# Tuning a nanobody against an anti-sigma factor antagonist

The target is an anti-sigma factor antagonist from Pseudonocardia.

Target sequence, possibly a single domain: MLRVETRESRPGVLVLSPRGEVDVSSADVLRDAARGALAASPRCLVVNLTGLTFCGSTGLVVLMDACRDAETAGVRFCTAGGQAIVRRVLEITQLGPVLRHRDSLDDALQELDGEEGPEQPPAVAQ

Starting nanobody, numbered sequentially like the target: DVQLQESGGGLVQAGGSLRLSCAASGSISSINIAGWWRQAPGKEREFVARINKEGGTRLADSVKGRFTISIDSAENTLALQMNRLKPEDTAVYYCFAINESLYWGQGTQVTVSS

Predicted complex (target, then binder):
């Protein structure tokens, strides 16, 4: 069984938080949630994997499709967190870099929240 | 359940080529995400290549330009074409596939002599 919660962590930043297992029988739940989030035209979409107990190939395909759809729409995309079994699957498939995976939701949000800050000072020699 | 079987390993001189195959059997209807890892004696396992059925690929930097990965969904087979082989490519090569579980092959030995 899979449930997906959607939360706006700050203006323009949506967090999808699936809970349970993503397999052939539940993948449409995640796919529909990702499509709904992108239809809201956010600046950023983060998929928090912390609540997943497993993610099979169907779920990985959904995440890759969501990433591609976000890129096409000009929406920044990443995944975050995950239990050991899910992170092992990302390591074995080498999909972490494709999904711009971060070790934790906090890391992902801090990176997104900090984009307007110290990365682009207009002119500084300090 | 799925079973993976590698073939095509062997001994080859440096500069030569080999083609590894990985056949999938059992209940899997098609391979969606699959790839190869390798392990040389006394070293940690190392990612080699991955492919998804949409055609997206990733190769390790050490093999880019020399190895090509492909998948035949109709025959449920995965292939790794290895060209311009070097002694450092010597390893046991393991295929993997993911559907509702992660599956590994038994491994096939590739030995590249100088």
């Amino acid at each position: 069984m899979l449930r997906v919660e959607t939360r706006e962590s700050r203006p323009g930043v949506l967090v999808l938080s699936p809970r349970g297992e993503v397999d052939v029988s539940s993948a449409d739940v995640l796919r529909d949630a990702a499509r709904g989030a992108l239809a809201a035209s956010p600046r950023c979409l983060v998929v928090n994997l912390t609540g997943l107990t497993f993610c099979g190939s169907t779920g990985l395909v959904v995440l890759m499709d969501a990433c591609r759809d976000a890129e096409t729409a000009g929406v920044r995309f990443c995944t975050a967190g995950g239990q050991a079994i899910v992170r092992r699957v990302l390591e074995i498939t080498q999909l972490g870099p494709v999904l711009r995976h971060r070790d934790s939701l906090d890391d992902a949000l801090q990176e997104l929240d900090g984009e307007e800050g110290p990365e682009q000072p207009p002119a500084v020699a300090q | 359940d799925v079973q993976l079987q590698e073939s095509g390993g062997g001994l080859v001189q440096a500069g030569g080529s080999l083609r590894l195959s990985c056949a999938a059997s059992g209940s899997i209807s098609s391979i969606n995400i699959a790839g190869w890892w390798r392990q040389a004696p006394g070293k940690e396992r190392e990612f080699v290549a991955r492919i998804n059925k949409e055609g997206g690929t990733r190769l390790a930097d050490s093999v880019k330009g020399r190895f090509t990965i492909s998948i035949d969904s109709a025959e449920n087979t995965l292939a790794l074409q290895m060209n311009r082989l070097k002694p450092e490519d010597t390893a046991v090569y393991y295929c993997f596939a993911i559907n509702e579980s992660l599956y590994w092959g038994q491994g096939t030995q590739v030995t590249v002599s100088s």

Every structure here, and every gain, loss or tie, is a computed estimate rather than a measurement.

## 1. L102M

What happens when L102M alters the binder's CDR3?

Prediction: The candidate ranks far worse than the starting design, which remains the incumbent. Leu102 rests against the target's Ile92, whereas the methionine version cannot be placed reliably. Both side chains are hydrophobic, so shape or flexibility may matter.

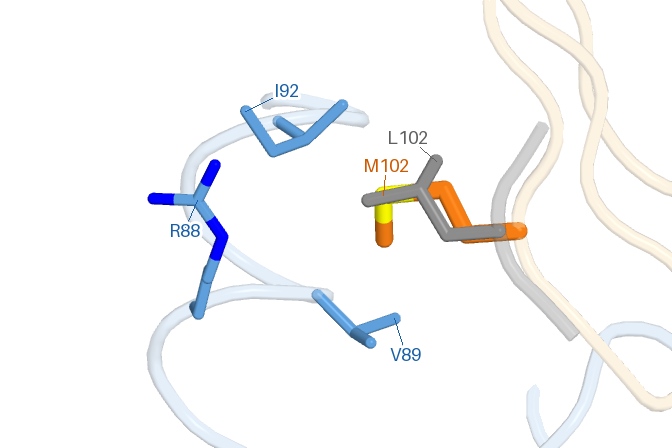
L102M is overlaid on the earlier pose near target Arg88, Val89 and Ile92, with the old side chain gray, the new orange and target residues blue. The close-ups each come from a single predicted structure, whose polar contacts are dashed; the text follows the consensus of the predictions, so the two can differ.

## 2. R58V

How does the calculation treat R58V in CDR2?

Prediction: It strongly disfavors the mutation. The binder's Arg58 only grazes the target's Gln94, yet valine leaves the binding mode uncertain. So light a contact does not explain the drop.

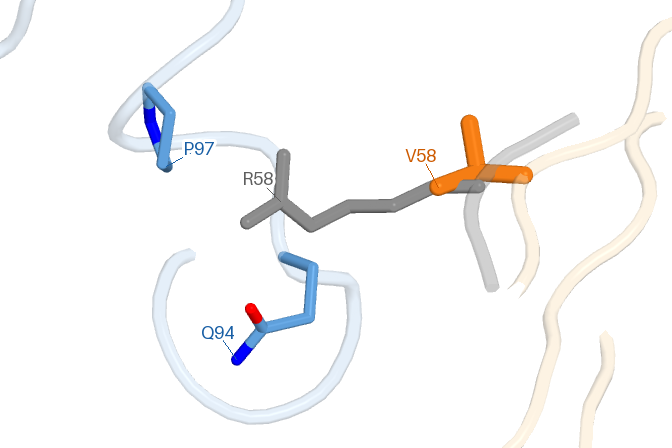
R58V is shown with target Gln94 and Pro97.

## 3. N52Q

What does lengthening a CDR2 side chain through N52Q do?

Prediction: This candidate ranks better and becomes the incumbent. The binder's Asn52 hardly reaches Met64, on a target helix, while Gln52 settles against it. The extra methylene probably supplies the reach while keeping a polar amide tip.

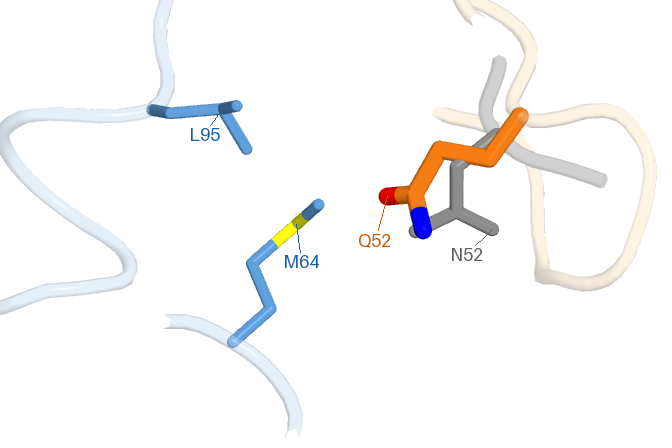
N52Q is shown with target Met64 and Leu95.

## 4. I33N/R50K/I98L

How does I33N/R50K/I98L, one mutation in each CDR, compare with the incumbent?

Prediction: It ranks far worse, with no dependable placement. In the incumbent, Ile33 meets target Ser57 and Leu60, and Ile98 lies against target Gly56, Ser57, Val89 and Thr93. The binder's Arg50 hydrogen-bonds to the backbone of target Thr93 and Gln94 and leans on Thr93 and Leu95. With all these sites altered, no single mutation can be blamed.

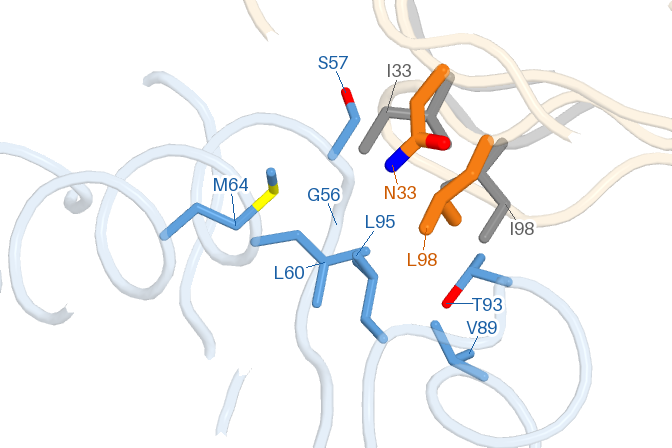
I98L and I33N appear with target residues including Ser57, Leu60, Val89 and Thr93.

## 5. F96Y/I98V/L102Y

What follows from F96Y/I98V/L102Y, all in CDR3?

Prediction: The calculation disfavors the set. The binder's Tyr96 keeps phenylalanine's contacts with target Ile92 and Thr93. Tyr102 retains Ile92, adds target Arg88 and Val89, and hydrogen-bonds to Arg88. The smaller Val98 makes a backbone hydrogen bond to target Ser57 but gives up Gly56, Val89 and Thr93. That lost packing may outweigh the gains, though the mutations are not separated.

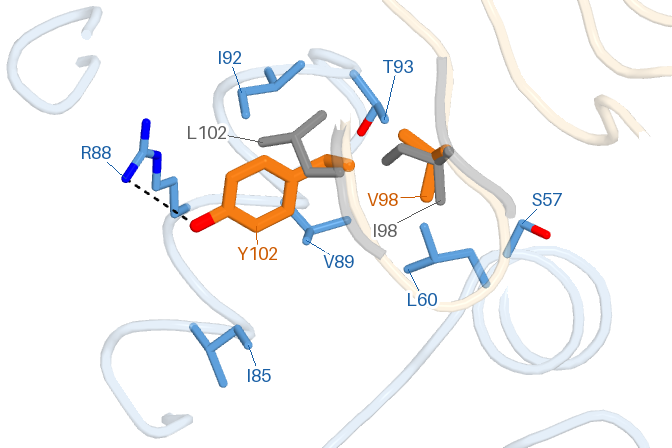
I98V and L102Y appear with target residues including Ser57, Arg88, Val89 and Ile92.

## 6. N32D/A34M/Q52N

Where does N32D/A34M/Q52N, spanning CDR1 and CDR2, rank?

Prediction: It ranks far worse, and its position on the target is unresolved. The incumbent's Asn32 skims target Ser57, and its Ala34 has no consistent partner. Q52N undoes the earlier gain at target Met64, but the starting design had a defined interface with Asn52, so the added charge or bulk in CDR1 probably contributes.

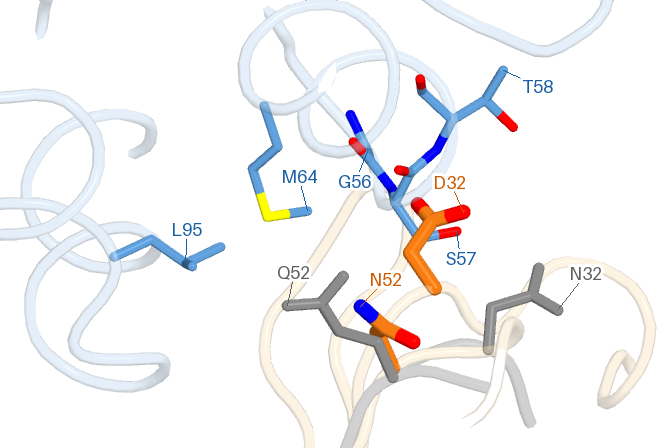
N32D and Q52N are overlaid on the earlier pose near target residues including Ser57 and Met64.

## 7. R50Q/Q52A/F96Y

How does the binder fare with R50Q/Q52A/F96Y, in CDR2 and CDR3?

Prediction: The combination is heavily disfavored, and no trustworthy complex emerges. Shortening Arg50 and Gln52 plausibly weakens their hold on the target's Thr93–Leu95 stretch and Met64. The binder's Tyr96 kept its contacts in candidate 5, making it a less likely cause.

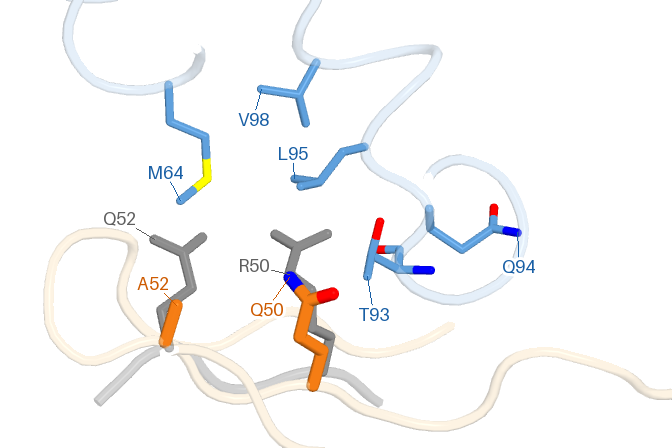
R50Q and Q52A appear with target residues including Met64, Thr93, Gln94 and Leu95.

## 8. L102F

What does an aromatic ring in CDR3, through L102F, bring?

Prediction: The candidate ranks worse. Like leucine, Phe102 sits against target Ile92, but the binder's Ile98 loses touch with target Thr93. The ring may shift the loop without finding a new partner.

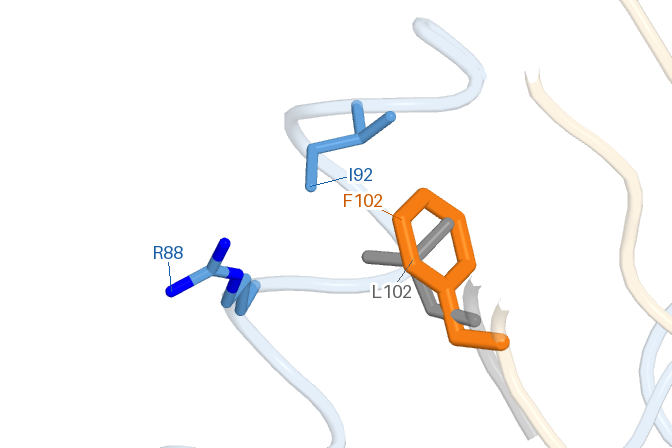
L102F is shown with target Arg88 and Ile92.

## 9. I33Q/N99R/S101R

How do the CDR1 and CDR3 mutations I33Q/N99R/S101R compare?

Prediction: Together they rank far worse, leaving the docking uncertain. The incumbent's Asn99 forms a backbone-to-backbone hydrogen bond with target Ser57, and its Ser101 brushes target Phe54. Bulky arginines could disturb this loop, while glutamine puts a polar group where Ile33 meets target Leu60.

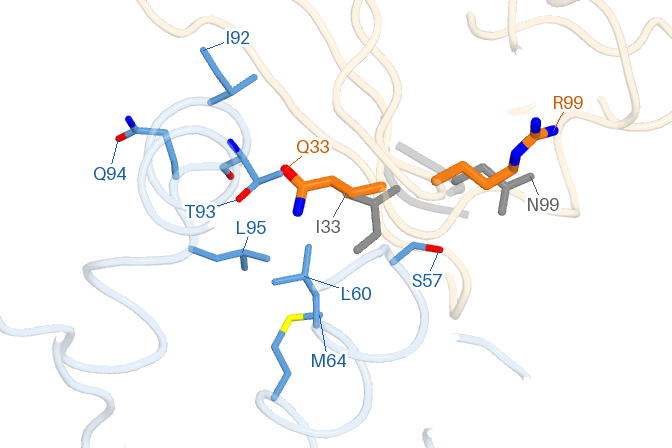
I33Q and N99R are overlaid on the earlier pose near target residues including Ser57, Leu60 and Met64.

## 10. I98V/E100Q/L102N

What is the effect of I98V/E100Q/L102N within CDR3?

Prediction: The candidate ranks worse. Val98 keeps target Ser57 and Val89 and makes a backbone hydrogen bond to Ser57, but loses Gly56 and Thr93. Gln100 only skims target Asp23, Val24 and Phe54, where Glu100 skimmed Phe54. Asn102 still meets target Ile92, a poor match for an amide.

Elsewhere, the binder's Asn32 gains target Val61 and its Arg58 hydrogen-bonds to the backbone of target Gln94. These additions may not repay the loss of hydrophobic bulk.

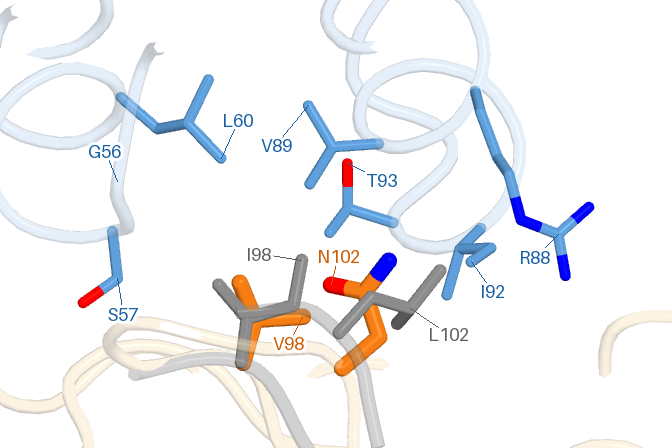
I98V and L102N appear with target residues including Ser57, Val89, Ile92 and Thr93.

## 11. I33Q

What does I33Q do alone in CDR1?

Prediction: It is strongly disfavored, with no reliable binding mode. Ile33's hydrocarbon side chain suits target Leu60, beside Ser57, whereas an amide there would probably shed water without compensation. This mutation could by itself account for candidate 9.

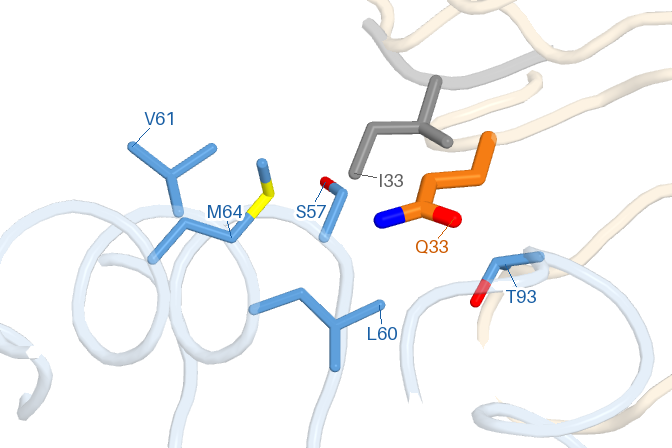
I33Q is shown with target Ser57, Leu60, Val61, Met64 and Thr93.

## 12. I33V/Q52Y/F96K

How does I33V/Q52Y/F96K, touching every CDR, turn out?

Prediction: It ranks far worse and cannot be positioned with confidence. Valine shortens the side chain facing target Leu60, tyrosine adds bulk by target Met64, and lysine replaces the ring against target Ile92 and Thr93. Burying that charge could be costly, but its share is unknown.

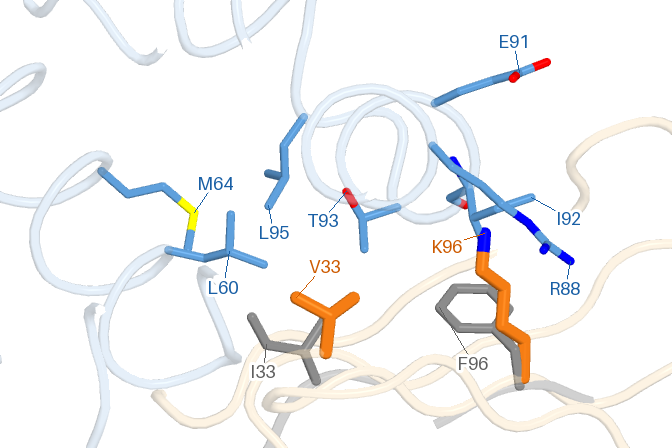
F96K and I33V are overlaid on the earlier pose near target residues including Leu60, Ile92 and Thr93.

## 13. R50M

What happens with R50M alone in CDR2?

Prediction: The calculation strongly disfavors it and settles on no clear complex. Methionine is long and flexible, but its side chain cannot donate hydrogen bonds as arginine's can to the backbone of target Thr93 and Gln94.

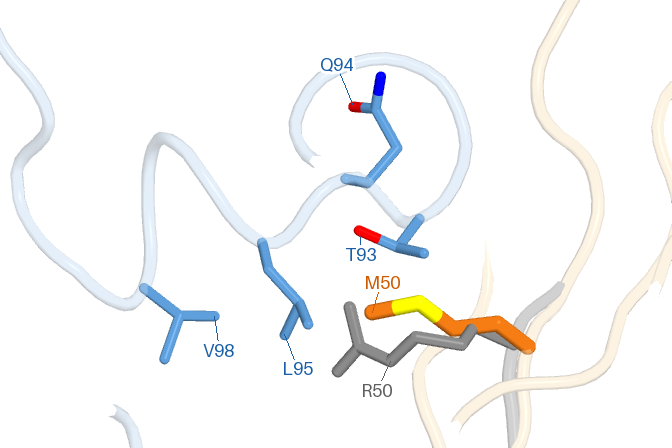
R50M is overlaid on the earlier pose near target Thr93, Gln94, Leu95 and Val98.

## 14. R50W

How does R50W fare at the same site?

Prediction: Tryptophan also ranks far worse, with an uncertain placement. It offers ample surface and a hydrogen-bond donor, but its rigid rings probably cannot follow arginine's path to the target backbone.

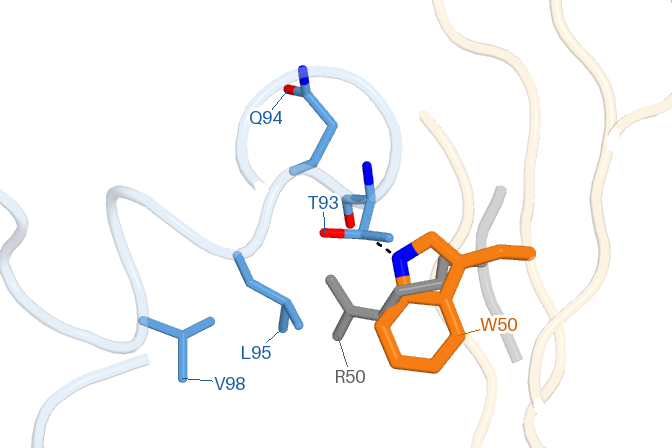
R50W is shown with target Thr93, Gln94, Leu95 and Val98.

## 15. Q52N/S101K/L102K

What comes of Q52N/S101K/L102K, in CDR2 and CDR3?

Prediction: The set is heavily disfavored and yields no dependable interface. It shortens the side chain reaching target Met64 and puts lysines where the incumbent meets target Phe54 and Ile92. Those hydrophobic residues are poor partners for a charge, and target Arg88 might add repulsion.

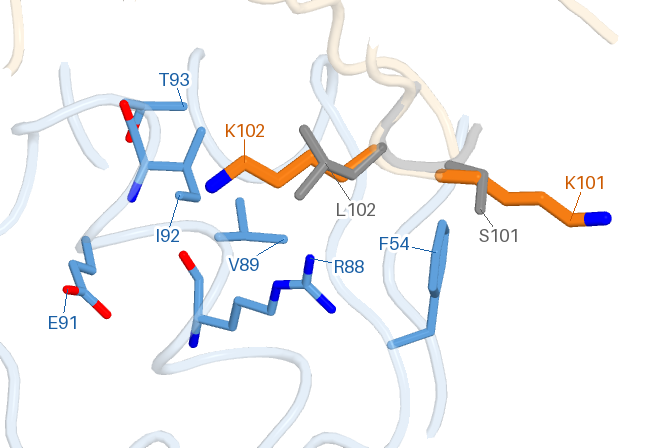
L102K and S101K are overlaid on the earlier pose near target residues including Phe54, Arg88 and Ile92.

## 16. R50H

Where does R50H, in CDR2, rank?

Prediction: It ranks far worse, again without a reliable fit. Histidine can donate a hydrogen bond, but it is short and mostly uncharged. Taken together, the replacements suggest that the target's Thr93–Leu95 stretch suits arginine's combination of reach and a broad, charged donor group.

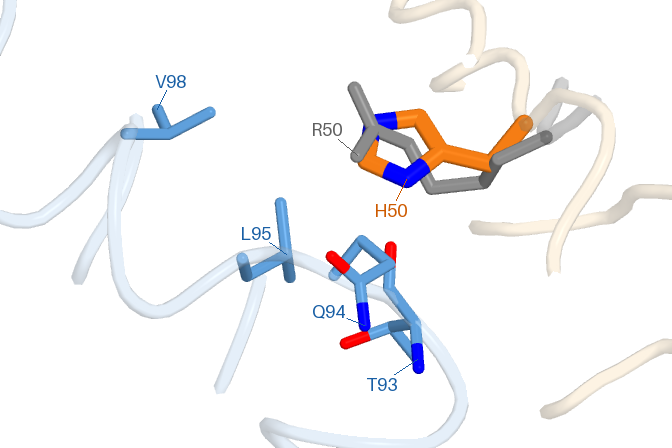
R50H is shown with target Thr93, Gln94, Leu95 and Val98.

## 17. I98T/N99L/L102D

How does CDR3 respond to I98T/N99L/L102D?

Prediction: The candidate ranks far worse, and its orientation is unsettled. Threonine and aspartate replace hydrophobic side chains facing target Val89 and Ile92, which plausibly weakens packing. The binder's Asn99 bonds to target Ser57 through its backbone, so leucine's effect is harder to infer.

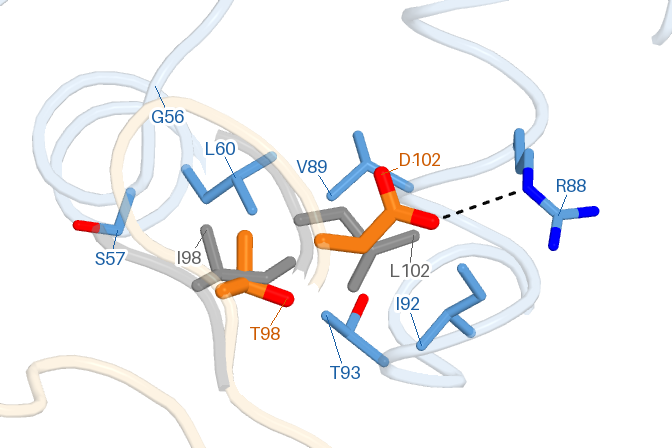
I98T and L102D appear with target residues including Ser57, Val89 and Ile92.

## 18. N32Q/G55R/I98L

How does N32Q/G55R/I98L, one mutation in each CDR, compare?

Prediction: It ranks far better and becomes the incumbent. The binder's Gly55 had no consistent partner, whereas Arg55 forms a salt bridge with target Asp65, despite lying near the like-charged Arg68. Gln32 grazes target Ser57, as asparagine did. Leu98 keeps target Gly56, Ser57 and Val89 but drops Thr93.

The salt bridge is a plausible source of the gain, though no candidate isolates it. Leu98 is evidently tolerated here, which points toward I33N or R50K in candidate 4.

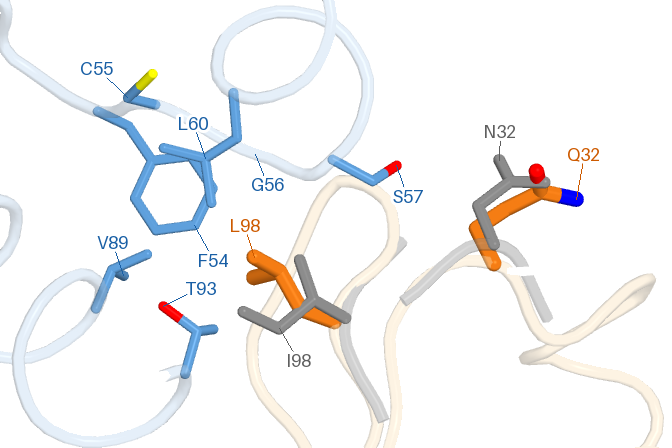
I98L and N32Q appear with target residues including Gly56, Ser57, Val89 and Thr93.

## 19. I33V/N99V/L102D

What does I33V/N99V/L102D, in CDR1 and CDR3, do to the incumbent?

Prediction: The calculation strongly disfavors it and finds no trustworthy arrangement. Val33 offers target Leu60 less surface, Val99 may constrain the backbone that bonds to target Ser57, and Asp102 brings charge to target Ile92. Their separate effects are unknown.

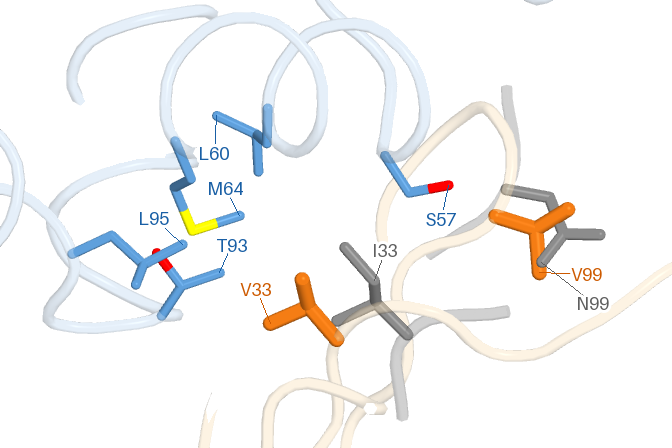
I33V and N99V are overlaid on the earlier pose near target residues including Ser57 and Leu60.

## What this target wants from a binder

The best design is candidate 18, carrying N32Q/N52Q/G55R/I98L. It ranks far better than the start and has a confidently predicted interface.

Final sequence: DVQLQESGGGLVQAGGSLRLSCAASGSISSIQIAGWWRQAPGKEREFVARIQKERGTRLADSVKGRFTISIDSAENTLALQMNRLKPEDTAVYYCFALNESLYWGQGTQVTVSS

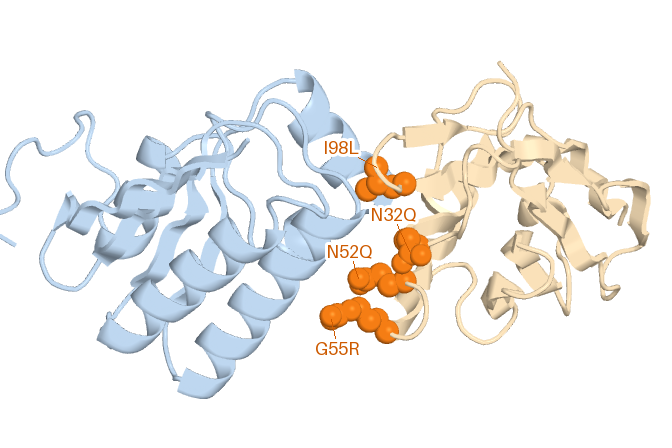
The final complex shows the target in pale blue and the binder in pale orange, with side chains that differ from the start as orange spheres.

The predictions favor hydrophobic cover for the target's Val89–Thr93 helical stretch. The binder's Phe96, Leu102 and framework Trp37 and Trp104 gather around target Ile92, with Trp37 also hydrogen-bonding to its backbone. Leucine or isoleucine at binder position 98 spans target Gly56, Ser57 and Val89, while Ile33 covers target Ser57 and Leu60.

Among polar residues, they favor Arg50 against the backbone of target Thr93 and Gln94, Gln52 reaching target Met64 and, less certainly, Arg55 paired with target Asp65. The binder's Asn99 backbone holds target Ser57, and its Glu100 hydrogen-bonds to target Thr58.

They disfavor replacing the binder's Arg50, making position 33 polar, and swapping Leu102 even for methionine or phenylalanine. Smaller side chains at 98 and charges at 96 or 102 also look unpromising, though they appear only in combinations. Finally, the outcome of R58V warns against treating a residue with little target contact as free to change.